User: My target is a putative quinol monooxygenase from Synechococcaceae: MKRLDSCISVYPAFQIKPGREQDIRALLRVIIERAENEPGTEIFSMAYLEDKLFLRESYTDIEGFKAHLQSVGDIIGDFFSMLVLEDLYVIAPASAIDEMNALMKSMNMQAGLYALEGGFAR

My starting binder is a nanobody: QVKLEESGGGLVQAGGSLRLSCAASGRTFGILVMGWFRQTPGKERELVAAIDFFIDKTHYADSVKGRFTISRDNAKSTVYLQMNSLKPEDTAVYYCAAGHSVDDPLYWGPGTQVTVSS

In silico complex, binder last:
Amino acid sequence: MKRLDSCISVYPAFQIKPGREQDIRALLRVIIERAENEPGTEIFSMAYLEDKLFLRESYTDIEGFKAHLQSVGDIIGDFFSMLVLEDLYVIAPASAIDEMNALMKSMNMQAGLYALEGGFAR
Amino acid sequence: QVKLEESGGGLVQAGGSLRLSCAASGRTFGILVMGWFRQTPGKERELVAAIDFFIDKTHYADSVKGRFTISRDNAKSTVYLQMNSLKPEDTAVYYCAAGHSVDDPLYWGPGTQVTVSS
């Protein structure tokens, strides 16, 4: 049985600062453990290419995304201090694009926002 | 780089009010906290107030709670410090600061003088 995709999805791409690779991996273990316990977090994956980090994040709705931000707020400063953001993409339902755009701007995060046109999840 | 520009300082009588503004421009990614520190001659800078954009939380020094209010304009990367019921001991140079966390300012403004007379 297929479900229509309606998730808020966030895709940051980072360069890891020299010498911080193991520190990043340690913080990501904490982040993913917290994310796994968040009811509104559907996917949280990390992928590496040499000293680059790519995250794939999906949330049931914008409230799920906001809850994730609160969940990691105490450690996110340390996390960002070890990274340089190269690109940030967001996929959201058309009805959520304006609110997501305002939220990303409020956090000083310039994102490419794409309105979800279709898709499914199992 | 990020540039911070403060405005709104000046001379005011005790009991009066001032509003400071700080605008951030440039590459602002990773700026999760903005706020104000102050410094009197011969002393270290001390935190006055800060706002965390990531979790939408404010912080205040005990000495200013109930008198000062930090706020922001999300659309312009600008923070404001409303300073009410000013006292002579609030006299200082006020610096806008920005960074990843409250405890780790990365960028500083040039500072604006606030003088509170008796």

Where does it sit?

Expert: Numbering each chain sequentially, binder Phe29 and Leu32 in CDR1 and Phe54 in CDR2 cover a hydrophobic patch that includes target Leu69, Ile76, Phe80, Met107 and Met109. Around it, target Gln70, Ser106 and Asn108 offer hydrogen bonds. All structures and outcomes here come from computer prediction, with nothing measured in an assay.

User: Give me a call on Gly30Asn, Ile31Leu and Phe54Ala together: keep, cut, or indifferent?

Expert: Cut; predicted binding worsens sharply. Binder Gly30 grazes target Asn108, the Ile31 backbone hydrogen-bonds to it, and Phe54 rests against target Leu69, Val72, Gly73, Ile76, Met107 and Met109. The mutant cannot be placed reliably. Alanine may leave that patch underfilled, but the three mutations cannot be judged separately.

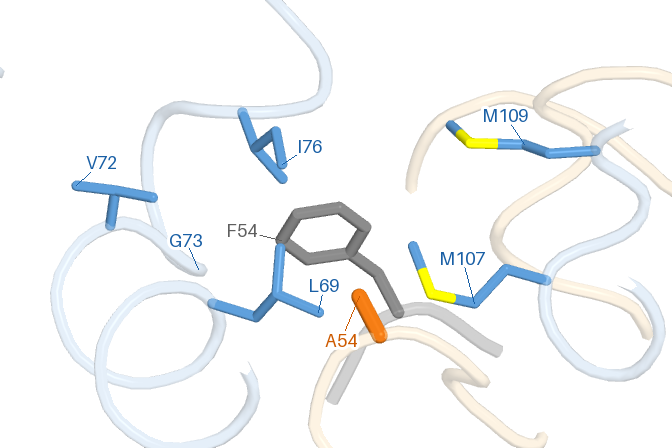
Phe54Ala, with the old side chain gray, the new one orange, and target residues including Leu69, Ile76 and Met107 blue. Only one of the repeated predictions is pictured each time, with dashes for its possible hydrogen bonds; the description keeps to bonds found in a majority of the models.

User: Does the His100Trp mutant still hold onto the target as well as before?

Expert: No, it is predicted to hold on far less well. Binder His100, in CDR3, lies against target Gly77 and Ser81, and with tryptophan no dependable pose emerges. The double ring may be too bulky so close to a helix.

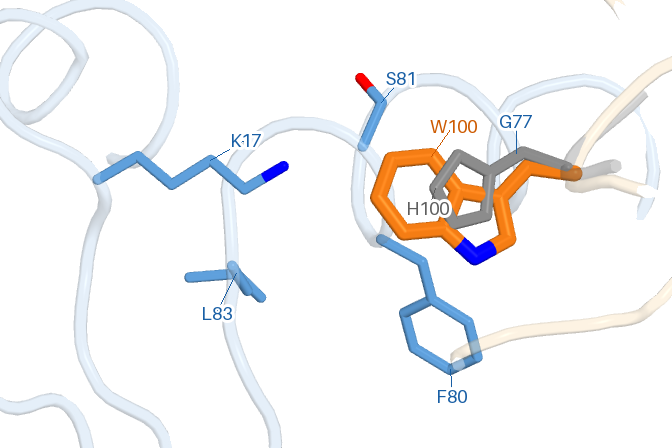
His100Trp overlaid on the earlier pose, near target Gly77, Phe80 and Ser81.

User: Does Thr28Tyr sacrifice binding strength?

Expert: Yes, predicted strength drops. Binder Thr28, in CDR1, touches target Asn108, whereas the mutant's position is uncertain. A compact side chain may suit this polar edge better than a ring.

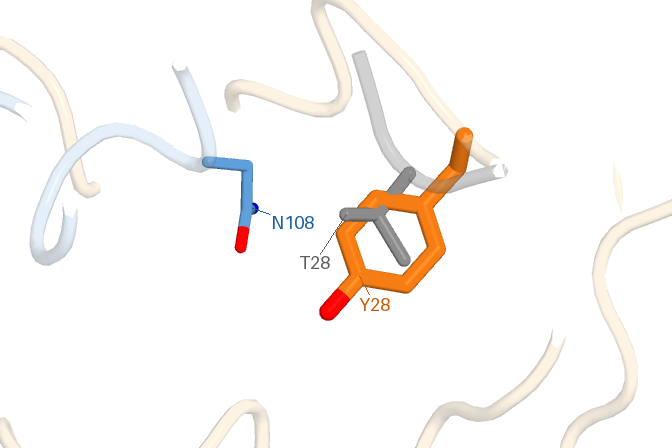
Thr28Tyr overlaid on the earlier pose, beside target Asn108.

User: Keep, cut, or indifferent on Ile55Thr?

Expert: Cut; modelled binding is much worse. Binder Ile55, in CDR2, leans on target Gln70 and hydrogen-bonds to it through its own backbone. Threonine is smaller and more polar but has the same backbone, and without a trustworthy mutant pose, the contacts leave the loss unexplained.

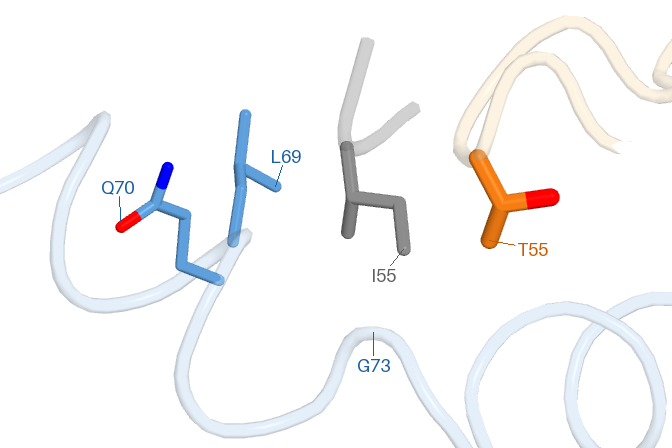
Ile55Thr with target Leu69, Gln70 and Gly73.

User: Does Ile31Tyr hold on as well as before?

Expert: No, its predicted hold is weaker. Binder Ile31, in CDR1, makes a backbone hydrogen bond to target Asn108, and the mutant has no clear placement. A larger side chain might disturb the loop that presents this bond.

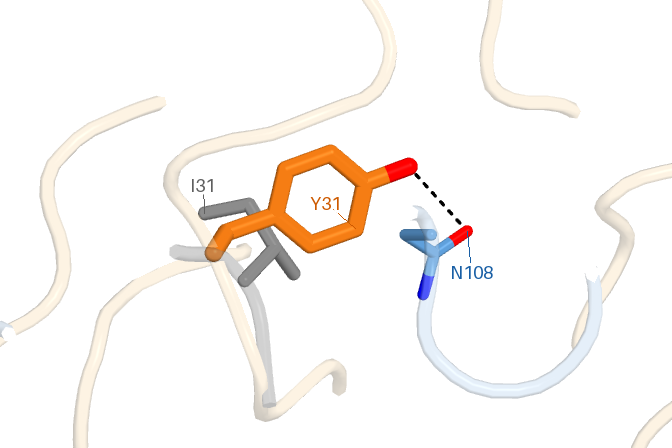
Ile31Tyr beside target Asn108.

User: Does Gly30Arg cost binding strength?

Expert: Yes, a large loss is predicted. Binder Gly30 only brushes target Asn108, yet arginine leaves the docking uncertain. Glycine allows tight turns and close backbone approaches, which CDR1 may need here.

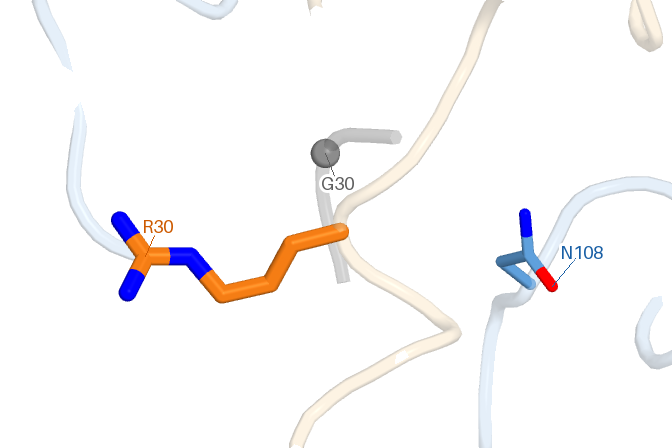
Gly30Arg overlaid on the earlier pose, near target Asn108.

User: What is your call on Phe29Tyr?

Expert: Cut; computed binding worsens, so the starting design is still the current lead. Binder Phe29 nestles against target Phe80, Leu85 and Met109, while the mutant finds no convincing pose. If the ring stayed there, its added hydroxyl could be awkward to bury.

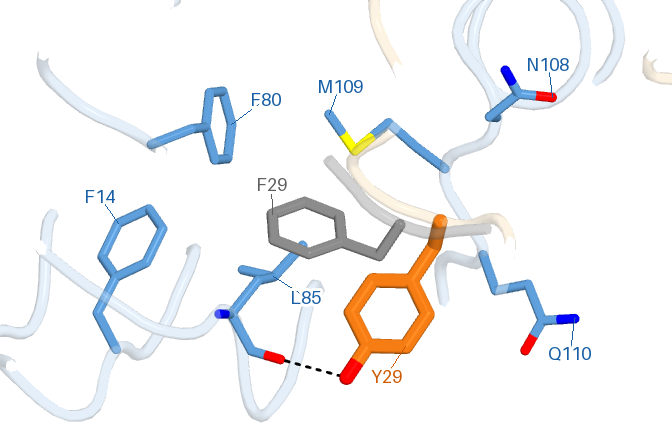
Phe29Tyr with target residues including Phe80, Leu85 and Met109.

User: Does Ser101Asn still hold onto the target as well?

Expert: Yes, and it is predicted to hold even better. Binder Ser101, in CDR3, has no consistent partner, but asparagine touches target Gly77 and hydrogen-bonds to Asp78. Its longer side chain probably brings an amide donor within reach of the carboxylate. This mutant becomes the current lead.

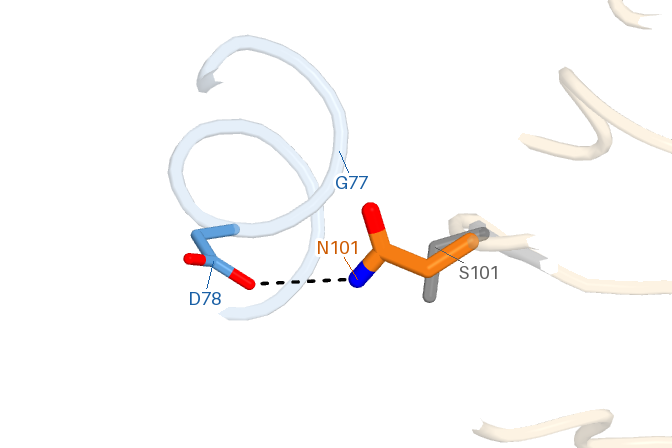
Ser101Asn with target Gly77 and Asp78.

User: Does combining Phe29Glu, Leu32Phe and Phe54Val sacrifice strength?

Expert: No, predicted strength improves, and all three join Ser101Asn in the current lead. Binder Glu29 retains target Met109 but gives up Leu85. Binder Phe32 keeps target Ile76 and Phe80 and adds Met109. Binder Val54 keeps target Leu69, Ile76 and Met107 while releasing Val72, Gly73 and Met109. Elsewhere, binder Ile55 gains target Gly73, and binder Asn101 slips off target Gly77.

A larger residue at 32 and a smaller one at 54 may share the hydrophobic patch more comfortably, though no single mutation can take the credit.

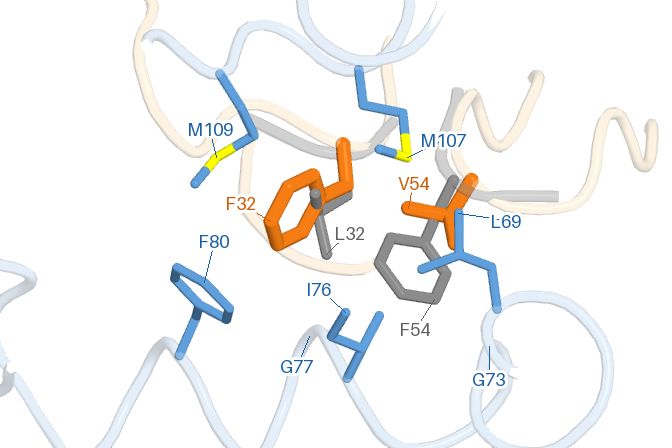
Phe54Val and Leu32Phe with target residues including Leu69, Ile76, Phe80, Met107 and Met109.

User: Ile55Asn: keep, cut, or indifferent?

Expert: Indifferent; predicted binding is about flat, and the current lead keeps isoleucine. Binder Ile55 touches target Gln70 and Gly73. Asparagine loses Gly73 but stays against Gln70 and adds a backbone hydrogen bond to it, plausibly an even trade.

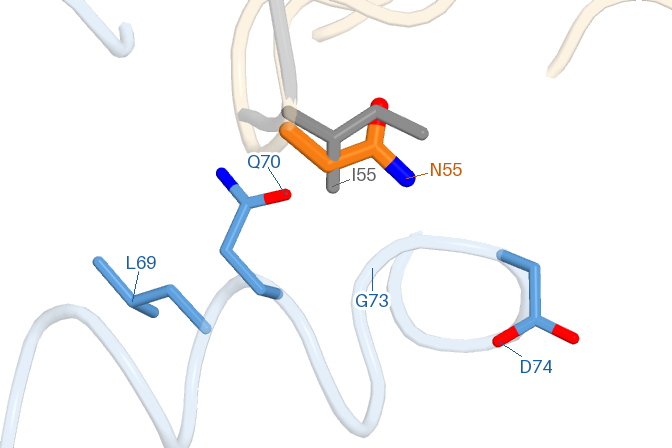
Ile55Asn with target Leu69, Gln70, Gly73 and Asp74.

User: Does Asn101His hold on as well as the current lead?

Expert: No, it is expected to hold less well. Histidine touches target Gly77 but loses asparagine's hydrogen bond to target Asp78, while binder Glu29 shifts from target Met109 to Gln110. This suggests that the bond to Asp78 matters more than simple contact with the helix.

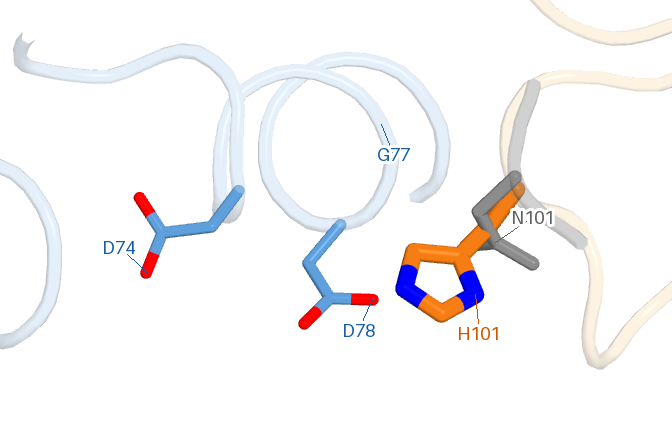
Asn101His with target Asp74, Gly77 and Asp78.

User: Do Thr28Glu, Phe32Met and Asn101Tyr together give up strength?

Expert: Yes, modelled strength falls steeply. In the current lead, binder Thr28 meets target Asn108, binder Phe32 covers target Ile76, Phe80 and Met109, and binder Asn101 bonds to target Asp78. The mutant has no credible pose. Losing both the ring at 32 and the amide at 101 could contribute, but the blame cannot be divided.

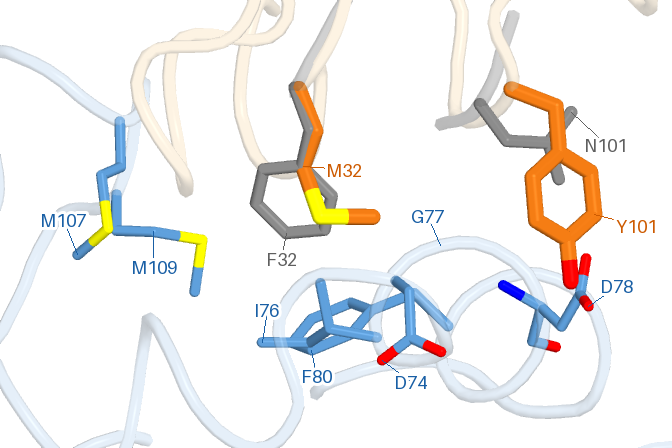
Phe32Met and Asn101Tyr overlaid on the earlier pose, near target Ile76, Asp78, Phe80 and Met109.

User: Give me a call on Glu29Phe, Val54Phe and His100Val together.

Expert: Cut; predicted binding is far worse. Beforehand, binder Glu29 touches target Met109, binder Val54 meets target Leu69, Ile76 and Met107, and binder His100 lies along target Gly77, Phe80 and Ser81. Afterwards, the placement is unreliable. Restoring two phenylalanines alongside binder Phe32 may crowd the patch, or valine may be a poor substitute for histidine.

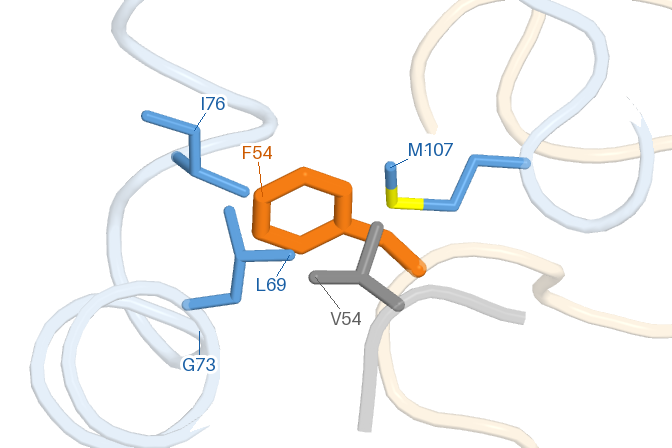
Val54Phe with target Leu69, Gly73, Ile76 and Met107.

User: Does Thr28His keep the same hold on the target?

Expert: No, the computed hold weakens. Histidine touches target Asn108 as threonine does, but binder Gly30 loses its backbone hydrogen bond with that residue, and binder Glu29 leaves target Met109. In return, binder Ile31 gains a backbone bond with target Met107, and binder Phe32 reaches target Gly77 and Met107. The ring seems to nudge CDR1 into a less favorable arrangement despite those additions.

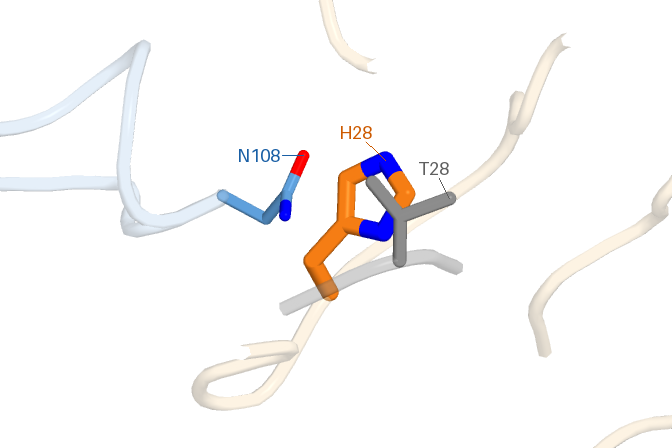
Thr28His beside target Asn108.

User: Does Asp52Asn sacrifice binding strength?

Expert: No, strength is predicted to improve, and the mutation joins the current lead. Binder Asp52, in CDR2, hardly reaches target Gly73, whereas asparagine hydrogen-bonds to its backbone. Binder Val54 also gains Gly73, and binder Phe32 and Asn101 settle against target Gly77. An amide can donate to a backbone carbonyl where a carboxylate cannot, and removing a negative charge near target Asp74 may help too.

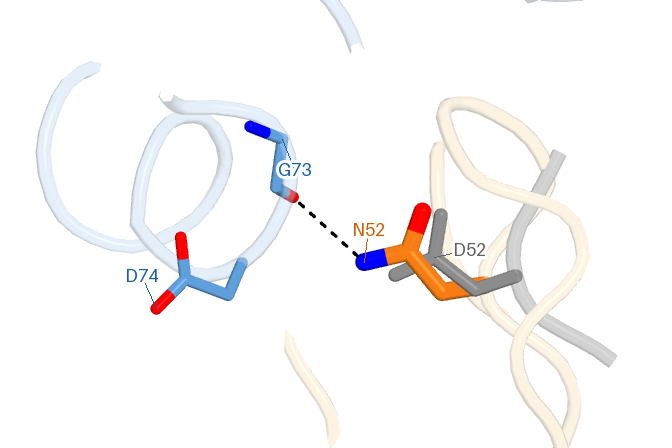
Asp52Asn with target Gly73 and Asp74.

User: Keep, cut, or indifferent on His100Tyr?

Expert: Cut; expected binding worsens. Tyrosine meets target Gly77, Phe80 and Ser81 just as histidine does, but neighboring binder Asn101 loses its contact with Gly77. The longer side chain may push CDR3 away from the helix, though the contacts give only a thin explanation.

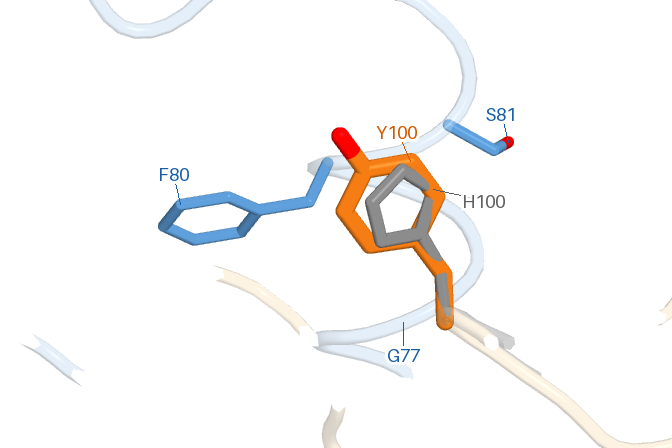
His100Tyr with target Gly77, Phe80 and Ser81.

User: With Ile31Val, Asn52Arg and Val54Thr, does the nanobody hold on as well as before?

Expert: No, its predicted hold is far weaker. In the current lead, binder Ile31 and Asn52 hydrogen-bond to target Asn108 and Gly73 respectively, and binder Val54 sits against target Leu69, Gly73, Ile76 and Met107. The mutant cannot be positioned with confidence. Arginine may be too long for asparagine's spot, and threonine brings a hydroxyl to a greasy surface, but neither effect is isolated.

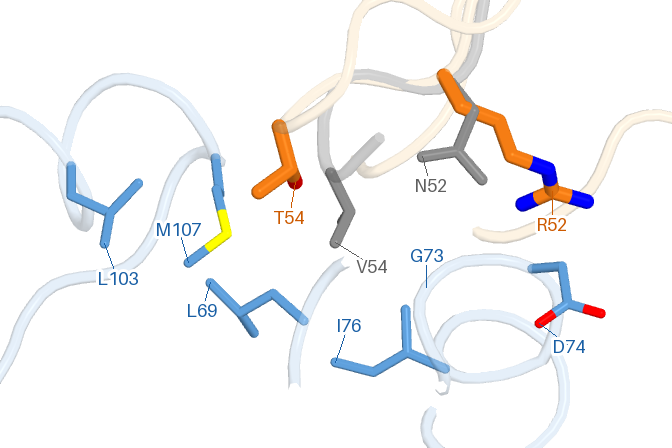
Val54Thr and Asn52Arg overlaid on the earlier pose, near target Leu69, Gly73, Asp74, Ile76 and Met107.

User: Which design comes out best overall?

Expert: The one carrying Phe29Glu, Leu32Phe, Asp52Asn, Phe54Val and Ser101Asn. Its predicted binding is far better than the starting design's, and its interface is modelled with confidence.

Its sequence is: QVKLEESGGGLVQAGGSLRLSCAASGRTEGIFVMGWFRQTPGKERELVAAINFVIDKTHYADSVKGRFTISRDNAKSTVYLQMNSLKPEDTAVYYCAAGHNVDDPLYWGPGTQVTVSS

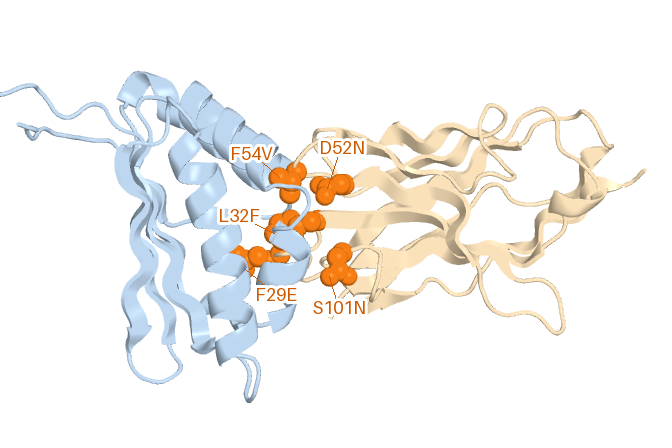
The whole final complex, with the target pale blue, the binder pale orange, and side chains that differ from the start as orange spheres.

User: What does this target want from a binder?

Expert: The predictions favor a hydrophobic center with well-matched side chain sizes. An aromatic ring at binder 32 covers target Ile76, Phe80 and Met109, and a compact nonpolar residue at binder 54 meets target Leu69, Ile76 and Met107. That pairing is supported only as a package with binder Glu29.

Around the center, they favor short, neutral hydrogen-bond donors: binder Asn52 for the target Gly73 backbone and binder Asn101 for target Asp78. They also favor keeping binder Thr28, Gly30 and Ile31, in the loop whose backbone bonds to target Asn108, and binder His100 against target Gly77, Phe80 and Ser81. Binder 55, beside target Gln70, accepts isoleucine or asparagine. The binder's framework residues Arg72 and Ser77 bond to target Ser106 and Asn108, though no mutation tests their importance.

The predictions argue against bulky replacements at binder 28, 30, 31 and 100, and against tyrosine at 29, threonine at 55 and histidine at 101. Alanine or threonine at 54 and arginine at 52 are also suspect, but only on the evidence of combined mutations.